# Editing a minibinder against a DUF6378 domain-containing protein

The surface this binder covers is a mostly helical face of a DUF6378 domain-containing protein, where charged and nonpolar side chains lie close together. Nothing here comes from a measurement: every structure and outcome is computed.

Target sequence: MSIDSTLQERGARYGKFLDHAQITQDLKKVMRDHPGWDRLEVDQMEALEMVAHKIGRILNGDPNYDDSWRDIAGYSALVEKRLGGEAI

Starting binder, 89 residues: SVEDIIMDYKFAYARVLARHGVEGIDLAQVDDAFDELDDDPDALDENSEIFKEAKKIAEDQINALPDAAREEAKAQLERFKERIRAAKQ

Modelled complex:
């Protein structure tokens, strides 16, 4: 098996990785550059960054795949529960 | 289901990080690695390379955590492995 054959197989997957990574980094830059970012708690920052990660997955893949939507809901719910006074 | 077990672990790990105010951990790395387990039923064999890689990624992050968070995260990973073994029977 030649190295060119291996790179072609990984190139298709690698191309999707670069597109997803670019989308995610752009979204994070918008959030992190806003002065409101400095007022967030650590769990709020983490949740928003995971939401951005999953938005990139949706835009770069099949938007009907429900795992990304479920992940957005799940990470967001952790913050909601803390803000509602629930022990986590 | 196996999918539910994987999801439960990802959120349990995120909850540990949040409870302890942990910063600087790449949660997406763990999320991605565990999503790979969901894509291939054969990957759920503890001896598979995909499973070993996800476990290594989780363990490396856990070992970098502060002591209290580390112990709780270790317990969640052990519970995940036990639930996977039970589901494979």
């Amino acid at each position: 098996m030649s190295i060119d054959s291996t790179l072609q197989e990984r190139g298709a997957r690698y191309g999707k990785f670069l597109d997803h990574a670019q989308i995610t980094q752009d979204l994070k830059k918008v959030m992190r550059d806003h002065p409101g970012w400095d007022r967030l708690e650590v769990d709020q920052m983490e949740a928003l960054e995971m939401v951005a990660h999953k938005i990139g997955r949706i835009l770069n893949g099949d938007p009907n795949y429900d795992d990304s939507w479920r992940d957005i809901a799940g990470y967001s719910a952790l913050v909601e529960k803390r803000l509602g006074g629930e022990a986590i | 289901s196996v999918e539910d077990i994987i999801m439960d672990y990802k959120f349990a790990y995120a909850r540990v990080l949040a409870r302890h105010g942990v910063e600087g951990i790449d949660l997406a790395q763990v999320d991605d690695a565990f999503d790979e387990l969901d894509d291939d039923p054969d990957a759920l064999d503890e001896n598979s390379e995909i499973f070993k890689e996800a476990k290594k990624i989780a363990e490396d992050q856990i070992n970098a955590l502060p002591d209290a968070a580390r112990e709780e995260a270790k317990a969640q990973l052990e519970r995940f492995k036990e639930r996977i073994r039970a589901a494979k029977q």

At the start, the binder's first helix runs across target R70, D71, G74 and Y75 and reaches I88 at the target's tail. Its second helix faces target M50, H53, K54 and R57, and the loop between them meets target V42. Every edit is made on the binder, and each trial builds on the running best.

## Trial 1: R19L/L27K

Problem: R19, in the first helix, rests on target I88 and hydrogen-bonds to its backbone. L27, in the second, lies against target M50 and Y75. Real talk, is R19L/L27K bad news for predicted binding?

Solution: Yes, it suffers badly, and no reliable complex emerges. Leucine cannot make arginine's hydrogen bond, and lysine brings charge to a nonpolar patch; either could be responsible. The starting design stays.

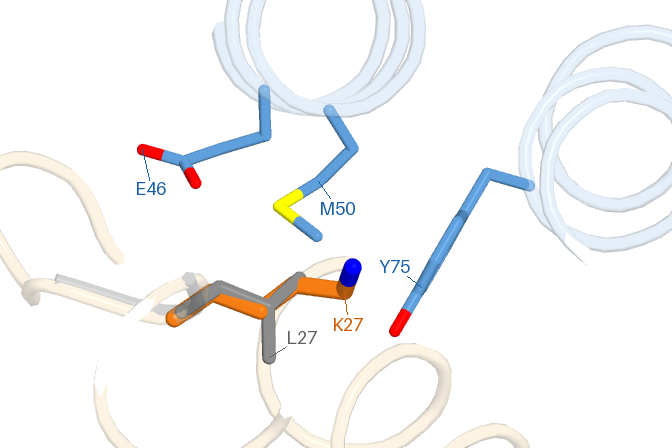
L27K overlaid on the earlier pose near target E46, M50 and Y75, with the old side chain gray, the new one orange and target residues blue. Here and below, any dashes link polar atoms that lie close in one sampled model; the text goes by what most predictions agree on, which may be fewer bonds.

## Trial 2: R15Y/D35N

Problem: R15 leans on target I88. D35, in the second helix, forms a salt bridge with target K54 but sits near the like-charged D71. Relative to the running best, is R15Y/D35N predicted to bind tighter or looser?

Solution: Far looser, with no dependable pose. Asparagine gives up the charge that pairs with target K54, and a rigid ring may fit poorly by the tail. Neither edit is kept.

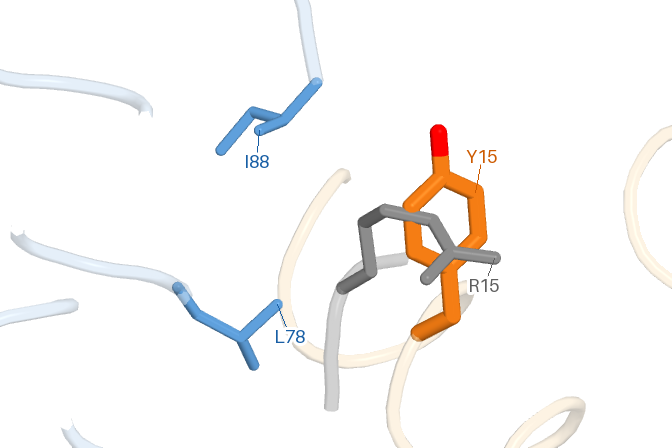
R15Y overlaid on the earlier pose beside target L78 and I88.

## Trial 3: G21K/D39E

Problem: G21, in the loop, grazes target V42, and D39, in the second helix, grazes target Y65. Would G21K/D39E make the binder better?

Solution: Probably, yes: the prediction improves. K21 still only brushes target V42 and E39 has no lasting partner, so the contacts do not explain the gain. Both edits enter the running best.

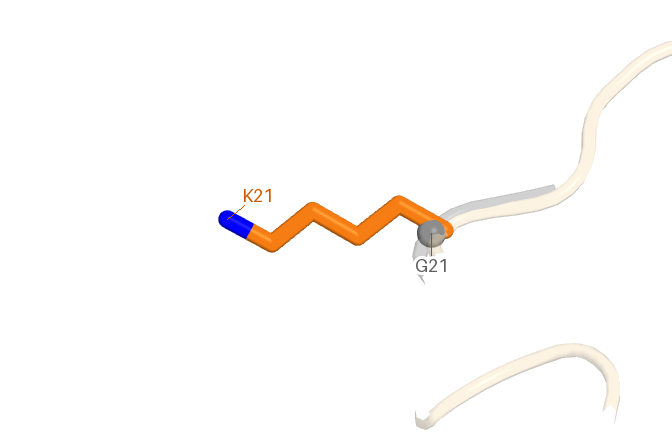
G21K, with no target residue near enough to draw.

## Trial 4: M7F/D38S

Problem: M7, in the first helix, lies against target R70. D38, in the second, sits near target D67, another acid. Is M7F/D38S bad news for predicted binding?

Solution: No, good news: it rises. F7 keeps the contact with target R70, and S38 just skims D67. A flat ring may suit arginine, and serine may relieve repulsion, though their shares cannot be separated. Both are carried forward.

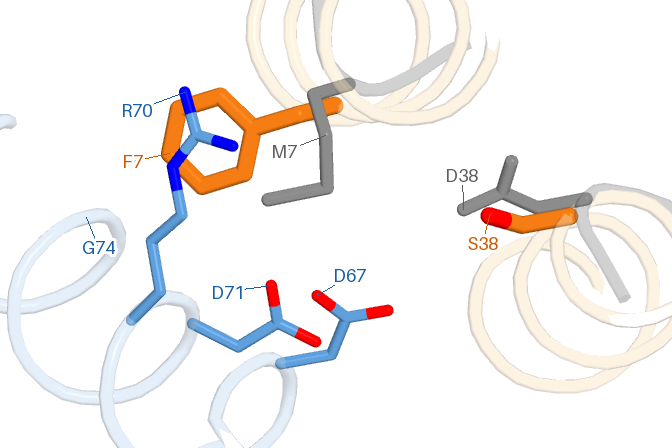
M7F and D38S with target D67, R70, D71 and G74.

## Trial 5: F7Y/D31E

Problem: F7 rests on target R70. D31, in the second helix, touches target M50, pairs with K54, hydrogen-bonds to Y75 and lies near D71. Is F7Y/D31E a tighter or looser binder in the model?

Solution: Much looser, so it is dropped. Yet the contacts persist, and E31 even lies against target Y75. They leave the loss unexplained, although the longer acid or added hydroxyl may strain the fit.

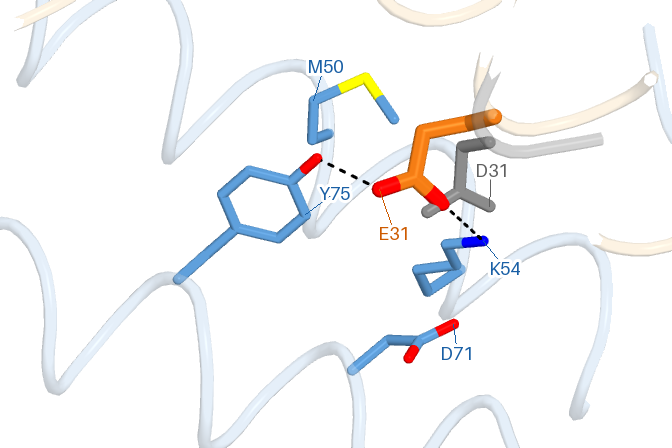
D31E among target M50, K54, D71 and Y75.

## Trial 6: F7N/R15V

Problem: F7 meets target R70, while R15 now lies along target L78 and I88. Would F7N/R15V improve the binder?

Solution: Probably not; the prediction looks far worse, and no trustworthy pose is found. Both replacements are shorter and may leave target surface uncovered. The running best stands.

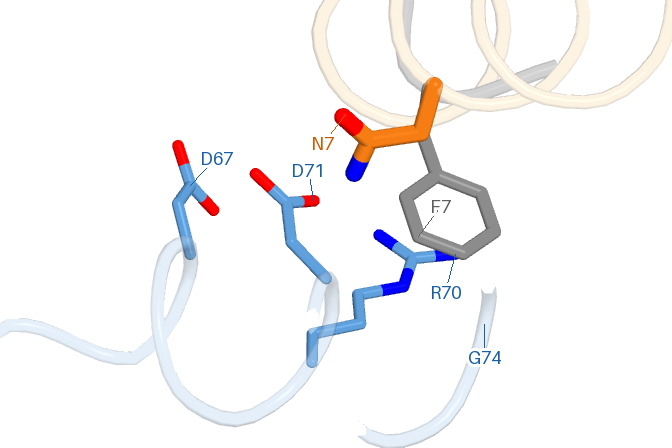
F7N overlaid on the earlier pose near target D67, R70, D71 and G74.

## Trial 7: K10E/A18N

Problem: In the first helix, K10 forms a salt bridge with target D71, close to the positive K54. A18 lightly touches target D43 and I88. Does K10E/A18N spell trouble for predicted binding?

Solution: Yes, serious trouble, and the complex cannot be placed with confidence. Reversing the charge likely turns attraction to target D71 into repulsion, though N18 may contribute. Both edits are discarded.

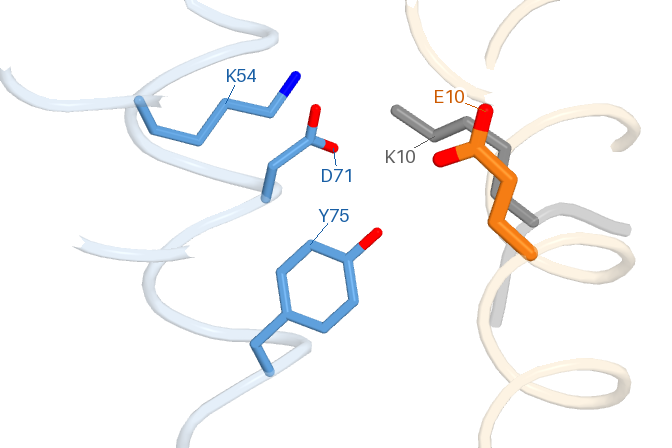
K10E overlaid on the earlier pose near target K54, D71 and Y75.

## Trial 8: L17H/A18E

Problem: L17, in the first helix, has no regular target partner, and A18 skims target D43 and I88. Is L17H/A18E expected to bind tighter or looser than the running best?

Solution: Far looser, without a credible pose. E18 would bring an acid toward target D43, and H17 might disturb the binder's own packing. The pair is set aside.

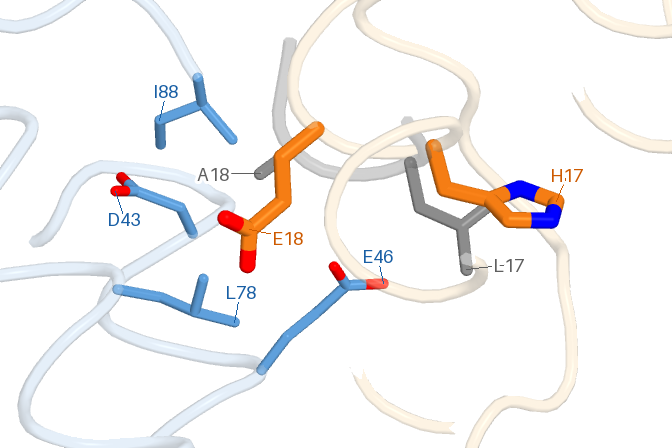
A18E and L17H with target D43, E46, L78 and I88.

## Trial 9: F11Y/L27M

Problem: F11, in the first helix, covers target D71, G74, Y75 and L78. L27 touches target E46, M50 and Y75. Would F11Y/L27M make a better binder?

Solution: Probably not; the prediction looks about unchanged, so the running best stays. Y11 retains target G74 and L78, M27 retains M50 and Y75, and binder F7 gains target G74. These conservative swaps seem to preserve enough nonpolar contact.

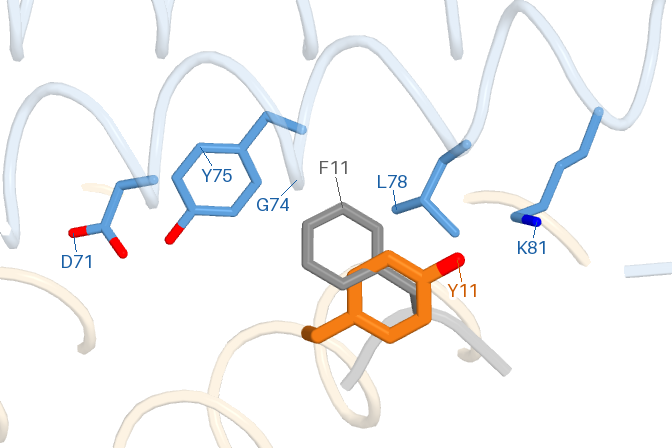
F11Y with target D71, G74, Y75, L78 and K81.

## Trial 10: K10E/F11I

Problem: K10 pairs with target D71, and F11 spans target D71, G74, Y75 and L78. Is K10E/F11I bad news for modelled binding?

Solution: Yes, it suffers, and neither edit is kept. E10 trades the salt bridge for a hydrogen bond to target Y75, while I11 touches only G74 and Y75. Binder L27 and D31 lose their hold on target Y75, and D31 bonds to target H53 instead. Both trials with K10E fare poorly, suggesting that the lysine matters.

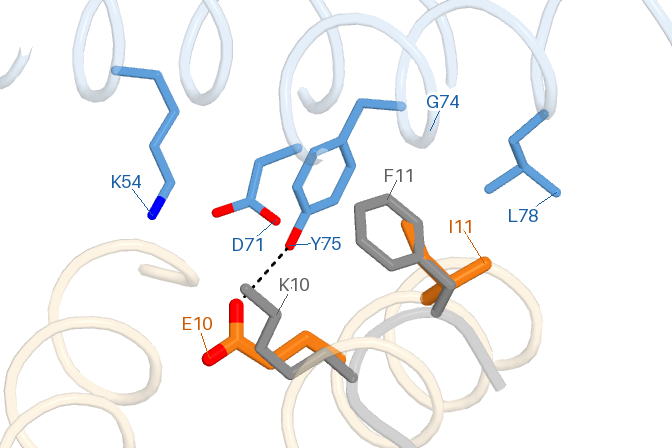
F11I and K10E with target K54, D71, G74, Y75 and L78.

## Trial 11: R19A/D32S

Problem: R19 hydrogen-bonds to the backbone of target I88, and D32, in the second helix, to target H53. Is R19A/D32S predicted to hold tighter or looser?

Solution: Looser. A19 still touches target I88 but cannot make the bond, and S32 finds no stable partner. Losing these polar links plausibly explains the decline. The running best is retained.

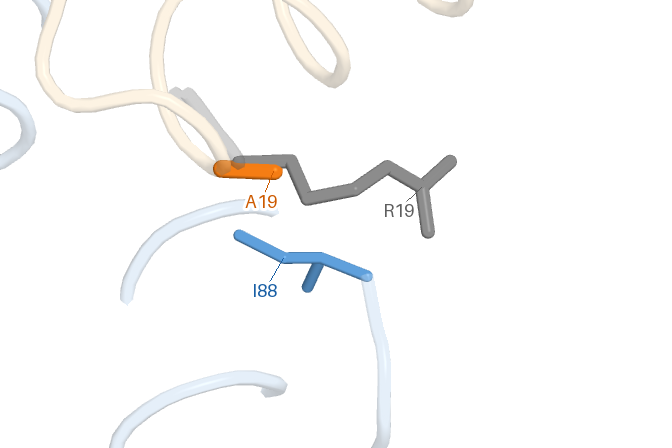
R19A beside target I88.

## Trial 12: K10Y/L27W

Problem: K10 bridges to target D71, while L27 nestles against target E46, M50 and Y75. Would K10Y/L27W help the binder?

Solution: Probably not; it is predicted to be much worse, with no reliable pose. Tyrosine removes the charge pairing, and tryptophan may overfill a site that accepts leucine or methionine. Both are dropped.

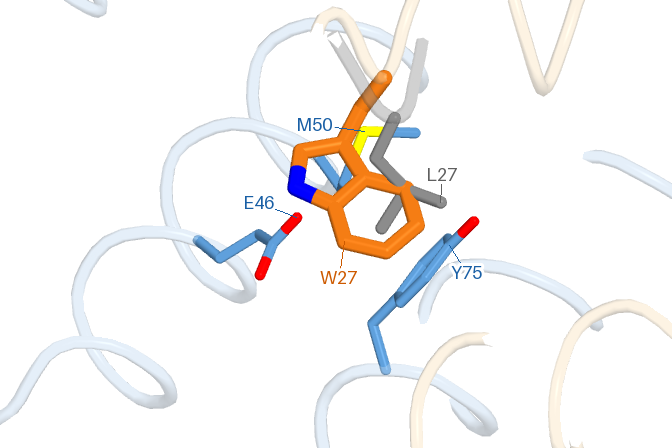
L27W overlaid on the earlier pose near target E46, M50 and Y75.

## Trial 13: L17F/A28L

Problem: L17 makes no consistent target contact, whereas A28, in the second helix, sits against target M50 and H53. Is L17F/A28L bad news for predicted binding?

Solution: Yes, very bad, and the pair is discarded. F17 gains no partner and L28 keeps alanine's. Binder R19 loses its bond to target I88, and binder L27 leaves target Y75, suggesting that added bulk shifts the helices.

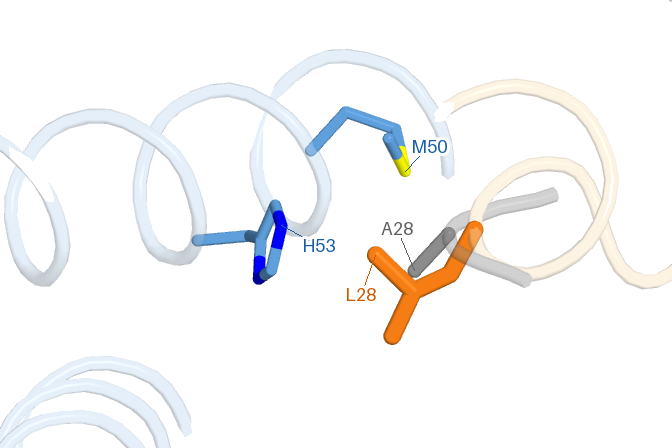
A28L against target M50 and H53.

## Trial 14: A18Y/D35Q

Problem: A18 brushes target D43 and I88, and D35 pairs with target K54. Does the model make A18Y/D35Q tighter or looser than the running best?

Solution: Looser, so it is not kept. Y18 reaches target D43, E46 and L78 and hydrogen-bonds to the A47 backbone. However, Q35 loses the salt bridge, binder R19 stops resting on target I88, and binder L27 leaves target E46. The new contacts apparently cannot offset these losses.

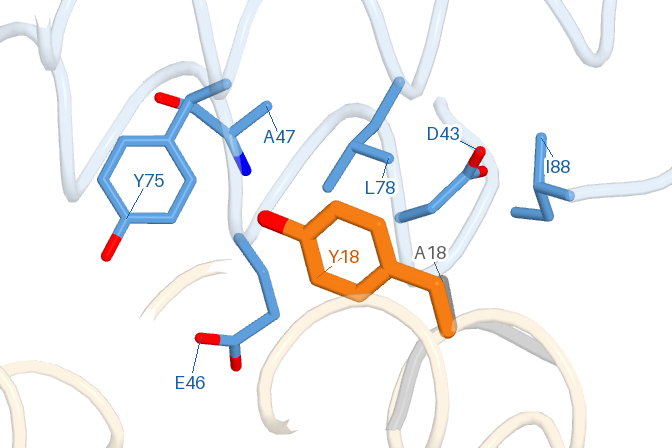
A18Y with target D43, E46, A47, Y75, L78 and I88.

## Trial 15: F11M/E23R

Problem: F11 covers target D71, G74, Y75 and L78. E23, in the loop, touches target V42. Would F11M/E23R make the binder better?

Solution: Probably, yes: predicted binding improves, and both edits join the running best. R23 lies along target V42 and M45 and forms salt bridges with E46 and E49. M11 keeps target G74 and Y75, binder F7 gains target G74, and binder R15 bonds to the backbone of target A87. Better charge matching and a more flexible fit may both contribute.

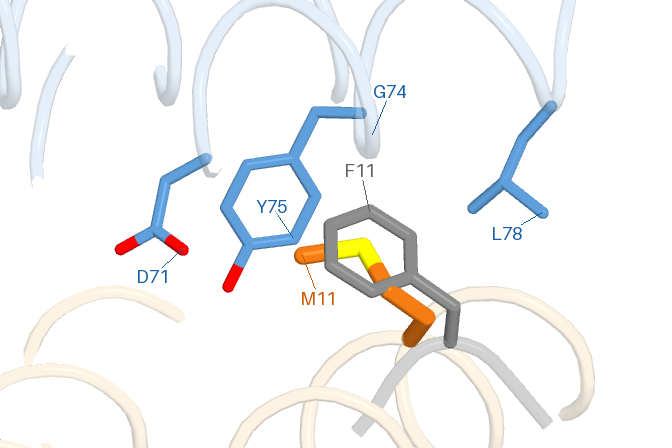
F11M with target D71, G74, Y75 and L78.

## Trial 16: R23L/E36V

Problem: R23 touches target V42 and M45 and pairs with E46 and E49. E36, in the second helix, has no steady partner. Is R23L/E36V bad news for predicted binding?

Solution: No, it is roughly neutral news, and the running best stays. L23 keeps only target V42, but V36 meets target I3, T6 and L7 and makes a backbone hydrogen bond with R10. Binder D32, A33 and E53 also reach this end of the target. Those gains may balance the lost salt bridges, or the bridges may matter little.

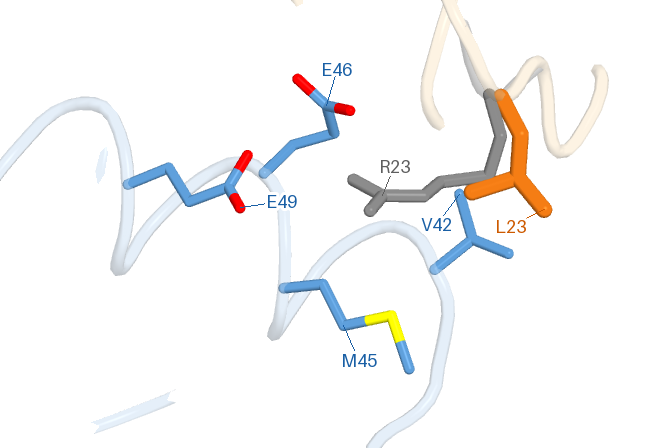
R23L with target V42, M45, E46 and E49.

## Trial 17: R23W/A28L

Problem: R23 pairs with target E46 and E49, and A28 rests against target M50 and H53. Is R23W/A28L expected to be tighter or looser?

Solution: Looser, so neither edit is kept. W23 touches target V42 and E46 without salt bridges, L28 adds no partner, and binder R15 loses its bond to target A87. Both trials with A28L decline, hinting at limited room there.

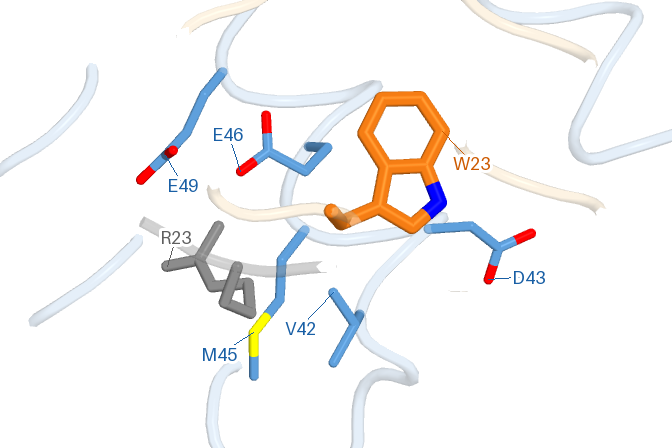
R23W with target V42, D43, M45, E46 and E49.

## Trial 18: F7Q/D31F

Problem: F7 lies over target R70 and G74. D31 touches target M50, pairs with K54 and hydrogen-bonds to Y75. Would F7Q/D31F improve the binder?

Solution: Probably not; the prediction is far worse, and both edits are dropped. Q7 keeps only target R70. F31 presses against target M50, D71 and Y75 but forfeits aspartate's polar bonds. Binder D32 takes up target K54, apparently without making good the loss.

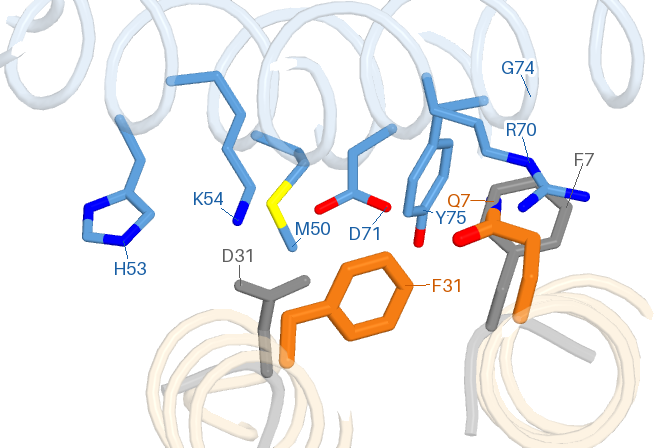
D31F and F7Q with target M50, H53, K54, R70, D71, G74 and Y75.

## The final design

The overall best comes from trial 15 and carries M7F/F11M/G21K/E23R/D38S/D39E. It is predicted to be far better than the start, with a confidently modelled interface.

Final sequence: SVEDIIFDYKMAYARVLARHKVRGIDLAQVDDAFDELSEDPDALDENSEIFKEAKKIAEDQINALPDAAREEAKAQLERFKERIRAAKQ

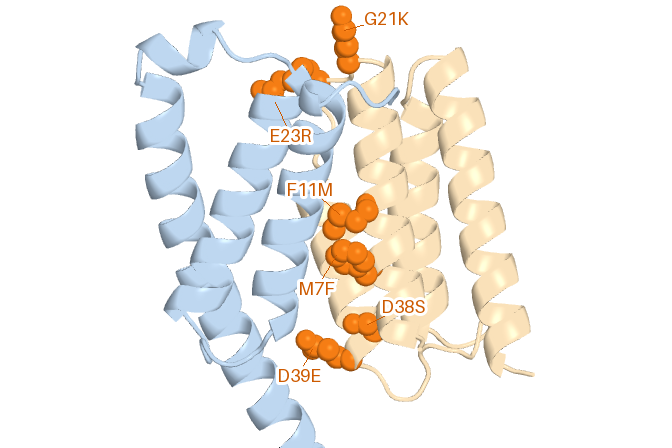
The final complex, with the target pale blue, the binder pale orange and side chains that differ from the start as orange spheres.

## What this target wants

Because the edits come in pairs, preferences at single positions are inferences. The predictions favor moderate nonpolar side chains on the binder: F7 over target R70 and G74, M11 over target G74 and Y75, and leucine or methionine at position 27 by target M50. They favor keeping alanine at binder positions 18 and 28.

Around these, they favor matched charges. Binder K10 pairs with target D71, while binder D31, D32 and D35 serve target H53, K54, R57 and Y75. Binder R15 and R19 hold the backbone of the target's tail. Binder R23 suits target E46 and E49, although leucine does about as well when accompanied by V36. A neutral residue at binder position 38 avoids facing target D67 with another acid.

The predictions disfavor polar replacements for binder F7, loss of charge at positions 10 and 35, replacing R15, R19 or D31, extra bulk at 18 and 28, and lysine or tryptophan at 27. Added contacts are not enough in themselves: the favored designs also keep the existing salt bridges and hydrogen bonds at the heart of the interface.